Engineer: The target is an N-acetyltransferase domain-containing protein from Paenibacillus: MAEVIRLATLTDAPRILELTHRAYESIRELGLDFPAASADLNMVENNINLNRCYILLIDNVIISTVSVAKAESVRKVIDYPYDFPFIWWFATDPSYERKGIGGRLLDEVEAIIRRDLRASAVTLATSTRHPWLIDMYKRRGYELVFESEKGERGSSVILKKNL

The starting antibody Fv, numbered sequentially along each chain, is: VH: EVQLVESGGGLVQPGGSLRLSCAASGFNINRFPFHWVRQAPGKGLEWVAYIIIDWGVTYYADSVKGRFTISADTSKNTAYLQMNSLRAEDTAVYYCARSDYEIVGEIFYYWGQGTLVTVSS VL: DIQMTQSPSSLSASVGDRVTITCRASQSIGNYLAWYQQKPGKAPKLLIYSASNLQSGVPSRFSGSRSGTDFTLTISSLQPEDFATYYCQQNYDPPWTFGQGTKVEIK

In silico complex, binder last:
């Protein structure tokens, strides 16, 4: 299988939208308020233009995506008290789960953040209601650094990994 | 079509200053690491500096740190290398370069034709 | 800084010869290595990325390989247009360092 990792362009947006909707089905079923779960084409295109949207392709098909946003962009959407690069919009095609594809993309993007963007850490947000995401990120070396007030839908958390 | 065109090279005395330009077309310089690489006459390649404009990141080789400044004007899609306190060992052909968007990492797929800087008394 | 030690500094070869150029990194860099060809008066041209991947449009007689921190560029059957200087470059960590170059000359 020919595996390629690159930045997305606007021509990739329709396939990224399809991938995102498929990958975020379980997020929607849990009732979690992740903007990507209900994204439209315009939101995908804006993310490509404003953030570093990385994609992993297998045989020229986009199978996984993850974006890197600047702290100032994240602050427009959530209460974000840090200055580190922020990962969002992480999605892997459900048909390719358990093959390590999302992990390989994330490894390469973390390397880009350290190496090219010269950052000492990377952050992301998730929900305490998700059954495995926090544990998955902890196994990858992330640690919880912020937890919002608990509500009826659980807490939002920010995880951080030193690079 | 991606193109990079350098200009601004010339003859300058030691201690002098010079500003190089690299005009880009076919892509938005805001999105990609943009590099200067130099080659002294008869010598090998030496990386000089890069900028990632949208993230505000610059990084310099130790040999030029404090003397050279990389910058850009996104309205002109042009990057610059301001060279101050020039020394004879800065004599080189200066290339601007960009990585390929399909190849992760700092691999120089696109190069300009180079502009010669000669530092001589 | 990661130092790239390239050998030989020059070699003479005939058309049809198998040519091998090596490059050693001063530390582990994984597959983050590229090879370039440069002809007199021209900018370098990318040949190989990620240690062994042939860039589009590059003839298949060029190949790259890695063994630990040792990297090899091979030209299986040298052609007249292959007489040039070759550079390795690591892209693992800045500063992005090059080998000192290998000049391949006509015998």
């Amino acid at each position: 299988m020919a595996e390629v990792i690159r930045l997305a362009t606007l021509t990739d947006a329709p396939r990224i939208l399809e991938l995102t909707h498929r990958a975020y089905e379980s997020i929607r079923e849990l009732g979690l308020d992740f903007p990507a779960a209900s994204a439209d084409l315009n939101m995908v295109e804006n993310n490509i233009n404003l953030n570093r949207c990385y994609i992993l392709l297998i045989d020229n098909v986009i199978i996984s995506t993850v974006s890197v946003a600047k702290a100032e962009s994240v602050r427009k959407v959530i209460d974000y008290p840090y200055d580190f690069p922020f990962i969002w919009w992480f999605a892997t095609d459900p048909s390719y789960e358990r093959k390590g594809i999302g992990g390989r993309l994330l490894d390469e993007v973390e390397a880009i953040i350290r190496r090219d963007l010269r950052a000492s850490a990377v952050t992301l947000a998730t929900s305490t209601r998700h059954p495995w995401l926090i544990d998955m990120y902890k196994r990858r070396g992330y640690e919880l650094v912020f937890e919002s007030e608990k509500g009826e839908r659980g807490s939002s958390v920010i995880l951080k990994k030193n690079l | 079509e991606v193109q990079l065109v350098e200009s601004g090279g010339g003859l300058v005395q030691p201690g002098g200053s010079l500003r190089l330009s690299c005009a880009a077309s076919g892509f938005n310089i805001n999105r990609f690491p943009f590099h200067w690489v130099r080659q002294a006459p008869g010598k090998g390649l030496e990386w000089v500096a890069y900028i990632i404009i949208d993230w505000g990141v610059t990084y310099y080789a130790d040999s030029v740190k404090g003397r050279f400044t990389i910058s850009a004007d996104t309205s002109k899609n042009t990057a610059y290398l301001q060279m101050n306190s020039l020394r004879a060992e800065d004599t080189a052909v200066y290339y601007c370069a960009r990585s390929d968007y399909e190849i992760v990492g700092e691999i120089f797929y696109y190069w300009g034709q180079g502009t010669l800087v000669t530092v001589s008394s | 800084d990661i130092q790239m030690t390239q050998s030989p500094s020059s070699l003479s070869a005939s058309v049809g010869d198998r040519v091998t150029i090596t490059c050693r990194a001063s530390q582990s860099i994984g597959n983050y290595l590229a090879w370039y060809q440069q002809k007199p008066g021209k900018a370098p041209k990318l040949l190989i990325y990620s240690a062994s991947n042939l860039q589009s449009g590059v003839p298949s007689r060029f190949s790259g390989s890695r063994s630990g921190t040792d990297f090899t560029l091979t030209i299986s059957s040298l052609q007249p247009e292959d007489f040039a200087t070759y550079y390795c470059q690591q892209n693992y960590d800045p500063p992005w360092t090059f080998g000192q170059g290998t000049k391949v000359e006509i015998k």

Analyst: Every structure and every effect on binding here is a computer prediction, not a measurement.

Engineer: The first design is heavy Phe32Met/Tyr50Leu. Phe32 grazes target Leu7 and Arg52, and Tyr50 hydrogen-bonds to the backbone of target Asp116. Does predicted binding go down?

Analyst: Yes, sharply, and no reliable pose emerges. Leucine cannot make the tyrosine's hydrogen bond, which may matter, though either mutation could be responsible.

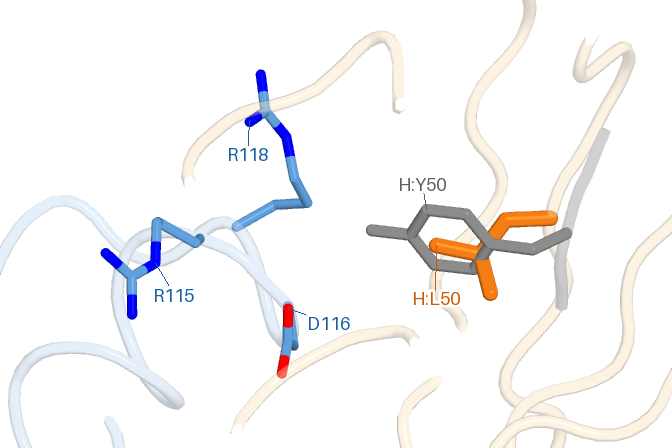
Heavy Tyr50Leu near target Arg115, Asp116 and Arg118, with the old side chain gray, the new one orange and the target blue. Only one of the repeated predictions is pictured each time, with dashes for its possible hydrogen bonds; the text goes by what most predictions agree on, which may be fewer bonds.

Engineer: In CDR-L3, light Pro94 rests against target Arg118. Does Pro94Tyr leave binding intact?

Analyst: Yes, and predicted binding improves, so this becomes the parent. The tyrosine lies against target Arg115 and Asp116 and hydrogen-bonds to Asp116. A ring with a polar tip seems to suit this charged helix end.

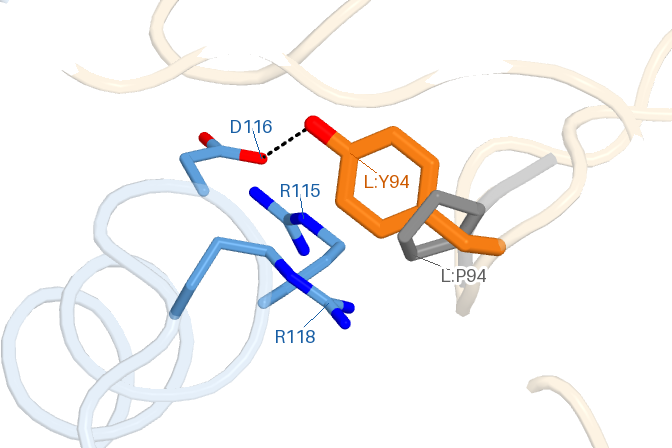
Light Pro94Tyr near target Arg115, Asp116 and Arg118.

Engineer: Heavy Tyr101 brushes target Arg6, Leu7 and Thr9, and light Asn91 makes a backbone hydrogen bond to target Arg115. Is the interaction likely to be reinforced by heavy Tyr101Pro/light Asn91Asp?

Analyst: No, it is predicted to be badly undermined. Local contacts change little, but light Tyr94 loses its hydrogen bond to target Asp116. Proline may distort CDR-H3, or the added charge may disturb CDR-L3.

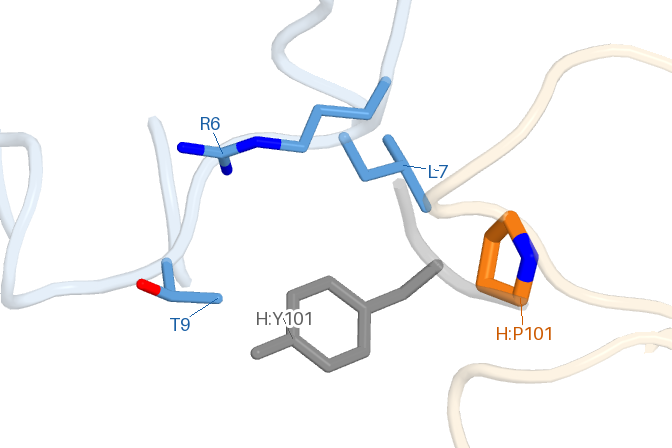
Heavy Tyr101Pro near target Arg6, Leu7 and Thr9.

Engineer: Heavy Asp54 forms a salt bridge with target Arg52 and a backbone hydrogen bond to Lys70. Light Tyr94 holds target Arg115 and Asp116. Does binding drop with heavy Asp54Gln/light Tyr94Glu?

Analyst: Yes, the predicted drop is large, with no dependable placement. Glutamine lacks the charge for a salt bridge, and glutamate could repel target Asp116. Their shares cannot be separated.

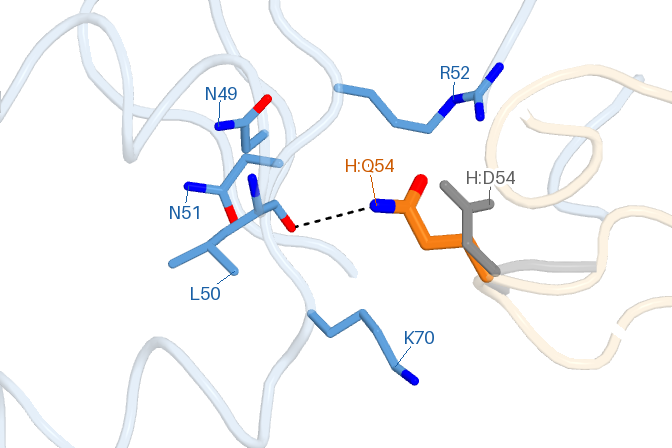
Heavy Asp54Gln near target Asn51, Arg52 and Lys70.

Engineer: Heavy Glu102 leans on target Arg6, and light Asn91 has its backbone bond to target Arg115. Does heavy Glu102Asp/light Asn91Glu preserve binding?

Analyst: No, predicted binding is severely impaired and the pose is uncertain. Both designs with an acid at light 91 fare badly, so the charge may be unwelcome, but each carries another mutation.

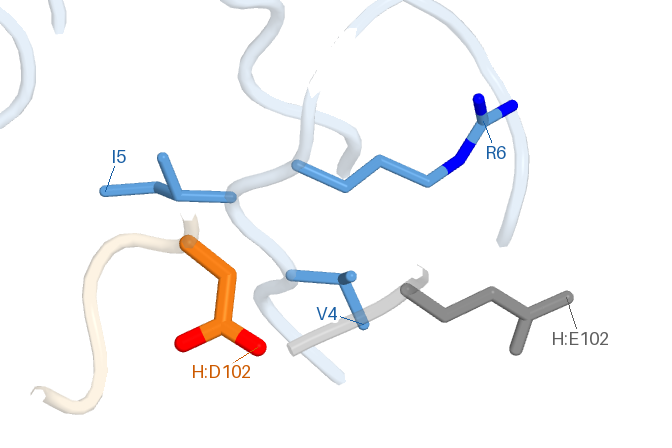
Heavy Glu102Asp, laid onto the parent's pose, near target Val4, Ile5 and Arg6.

Engineer: Light Tyr94 contacts target Arg115 and hydrogen-bonds to Asp116. Is Tyr94Phe likely to strengthen the interaction?

Analyst: No, it is predicted to be far weaker, without a convincing pose. Only the hydroxyl is removed, suggesting that the ring needs its polar tip here. The lost bond alone hardly explains so large a fall, since the original proline also lacks it.

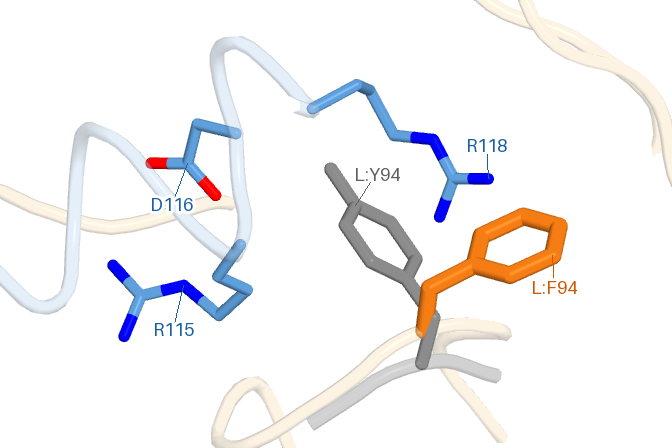
Light Tyr94Phe near target Arg115, Asp116 and Arg118.

Engineer: Heavy Arg31 hydrogen-bonds to the backbone of target Ile48, Asn49 and Asn51, and through its own backbone to Arg52, whose like charge is close. Heavy Trp55 nestles among target Arg52, Val68, Ala69, Lys70, Pro85 and Leu117. Does binding fall with Arg31Tyr/Trp55Gly?

Analyst: Yes, steeply in the prediction, and no trustworthy complex forms. Glycine would leave the tryptophan's pocket empty, and tyrosine probably cannot serve several backbone carbonyls at once. Either loss could suffice.

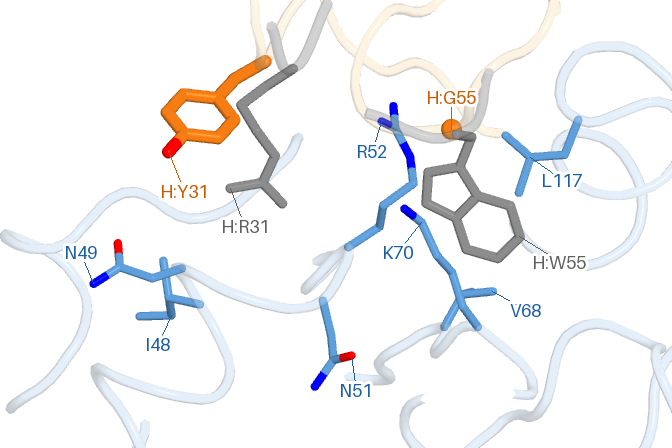
Heavy Arg31Tyr/Trp55Gly, laid onto the parent's pose, near target Ile48, Asn49, Asn51, Arg52, Val68, Lys70 and Leu117.

Engineer: Heavy Ile52 sits against target Asp116, heavy Tyr59 against Arg118, and heavy Tyr101 skims Arg6, Leu7 and Thr9. Does binding survive Ile52Phe/Tyr59Arg/Tyr101Arg?

Analyst: No, predicted binding suffers greatly and the placement is unreliable. Both new arginines would approach target arginines, and phenylalanine may crowd the interface, but none can be singled out.

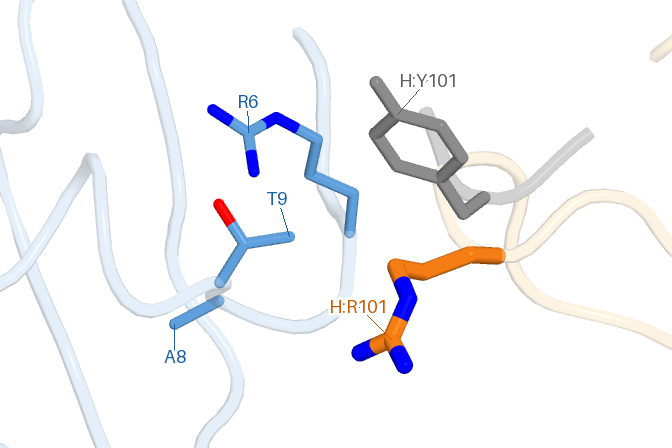
Heavy Tyr101Arg near target Arg6, Ala8 and Thr9.

Engineer: Heavy Arg31 grips the target backbone beside Arg52, while heavy Gly105 just reaches target Arg115. Is Arg31Lys/Gly105Arg likely to reinforce the interaction?

Analyst: Yes, it is likely reinforced, and both mutations enter the parent. Heavy Lys31 keeps the bonds to target Ile48, Asn51 and Arg52, losing the Asn49 bond and the close charge opposition with Arg52. Heavy Arg105 finds no lasting contact. Heavy Ile52 gains target Leu117, and heavy Glu106 stops pressing on target Asp116. Eased repulsion may explain the gain, though neither mutation is isolated.

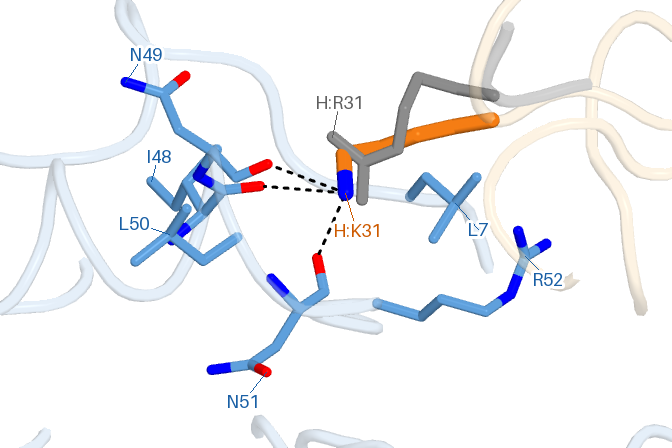
Heavy Arg31Lys near target Ile48, Asn49, Asn51 and Arg52.

Engineer: Heavy Val57 touches target Leu117 and Arg118, and heavy Val104 touches target Ile5. Does binding go down with Val57Thr/Val104Thr?

Analyst: No, predicted binding stays about level, and the parent stands. Heavy Thr104 keeps target Ile5 and heavy Thr57 keeps Arg118, although heavy 52 and 57 both lose Leu117. Light Asn91 regains its backbone bond to target Arg115. Threonine's valine-like shape probably preserves enough of the fit.

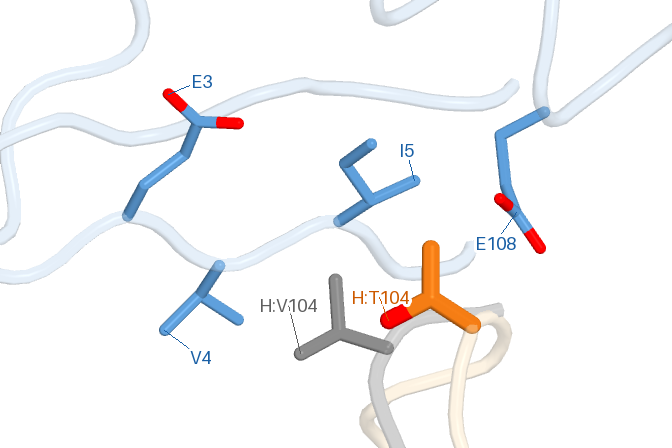
Heavy Val104Thr near target Val4, Ile5 and Glu108.

Engineer: Heavy Asn28 and Gly56 have no consistent target contact. Does Asn28Thr/Gly56Asp leave binding intact?

Analyst: Yes, it is predicted to be essentially untouched, so neither is kept. Heavy Thr28 stays unengaged, heavy Asp56 forms a salt bridge with target Lys70, and heavy Ile52 loses target Leu117. A bridge at the edge may barely repay the water it displaces.

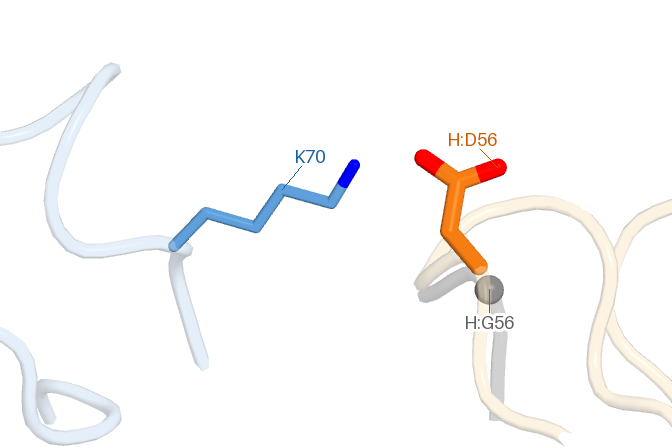
Heavy Gly56Asp near target Lys70.

Engineer: Heavy Tyr59 lies against target Arg118. Is Tyr59Trp likely to strengthen the interaction?

Analyst: No, it is likely weakened. Tryptophan meets the same arginine and gains no other partner. The contacts leave the decline unexplained.

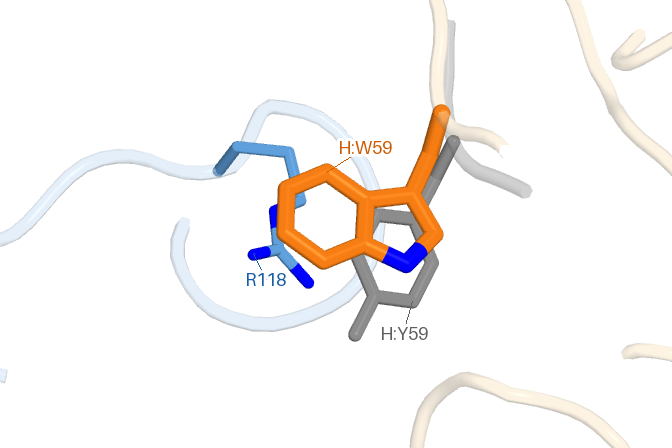
Heavy Tyr59Trp near target Arg118.

Engineer: Heavy Ile52 contacts target Asp116 and Leu117, heavy Tyr101 grazes Ile5 and Arg6, and heavy Val104 rests on Ile5. Does binding decline with Ile52Leu/Tyr101Ala/Val104Thr?

Analyst: No, predicted binding rises instead, and all three join the parent. Heavy Leu52 shifts to target Arg52, which heavy Asp54 now also presses against. Heavy Ala101 brushes target Ile5, Arg6 and Leu7, and heavy Thr104 stays on Ile5. A snugger fit around target Arg52 is plausible, but the credit belongs to the combination.

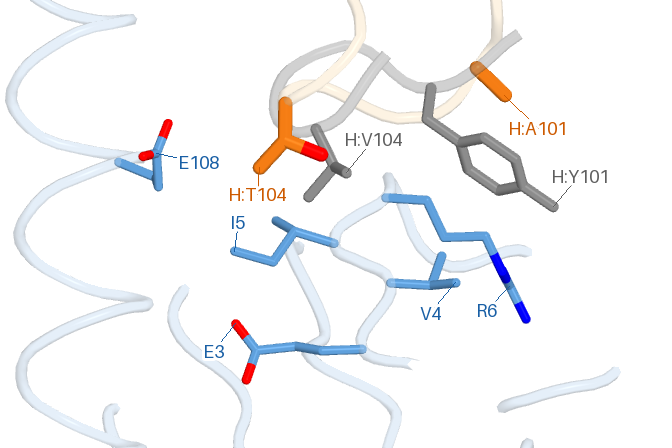
Heavy Tyr101Ala/Val104Thr near target Val4, Ile5, Arg6 and Glu108.

Engineer: Light Tyr94 still lies against target Arg115 and bonds to Asp116. Does Tyr94Leu preserve binding?

Analyst: No, predicted binding is impaired, so tyrosine stays. Leucine contacts target Arg118 instead, as proline does, and heavy Asp54 loses its packing against target Arg52. The missing hydrogen bond probably contributes.

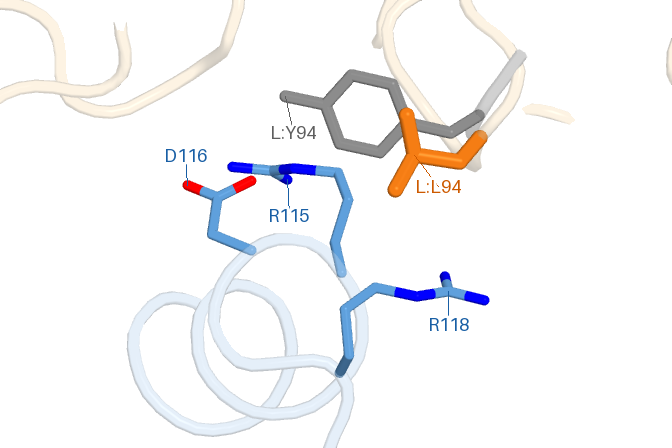
Light Tyr94Leu near target Arg115, Asp116 and Arg118.

Engineer: Which design is best overall?

Analyst: The one with heavy Arg31Lys/Ile52Leu/Tyr101Ala/Val104Thr/Gly105Arg and light Pro94Tyr. It has a confident modelled interface and is predicted to bind far better than the start: VH: EVQLVESGGGLVQPGGSLRLSCAASGFNINKFPFHWVRQAPGKGLEWVAYILIDWGVTYYADSVKGRFTISADTSKNTAYLQMNSLRAEDTAVYYCARSDAEITREIFYYWGQGTLVTVSS VL: DIQMTQSPSSLSASVGDRVTITCRASQSIGNYLAWYQQKPGKAPKLLIYSASNLQSGVPSRFSGSRSGTDFTLTISSLQPEDFATYYCQQNYDYPWTFGQGTKVEIK

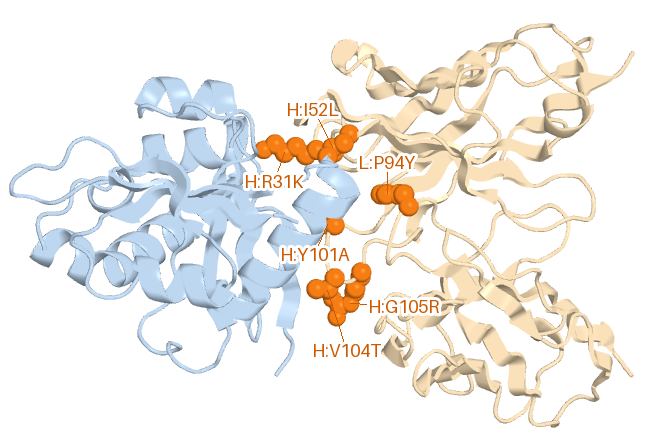
The final complex, with the target pale blue, the binder pale orange and side chains that differ from the start as orange spheres.

Engineer: What does this target want from a binder?

Analyst: Along target Arg114 to Arg118, the predictions most clearly favor tyrosine at light 94, bonding to Asp116, and tyrosine over tryptophan at heavy 59, against Arg118. The best model also pairs light Asp93 with Arg114, light Trp96 with Arg115, and heavy Tyr50 with Asp116.

Around target Arg52, they favor a flexible cationic donor at heavy 31 for the nearby backbone, an aliphatic residue at heavy 52, an acid at heavy 54 and a large aromatic in the pocket at heavy 55, though this evidence comes from combined mutations. In CDR-H3, hydrophobic heavy Ile103 makes a backbone bond with target Ile5 and lies against Tyr54, Glu108 and Ile112, while small residues suffice at heavy 101 and 104.

The predictions disfavor phenylalanine or leucine at light 94 and, less certainly, acids at light 91, proline at heavy 101 and new arginines facing the target's own.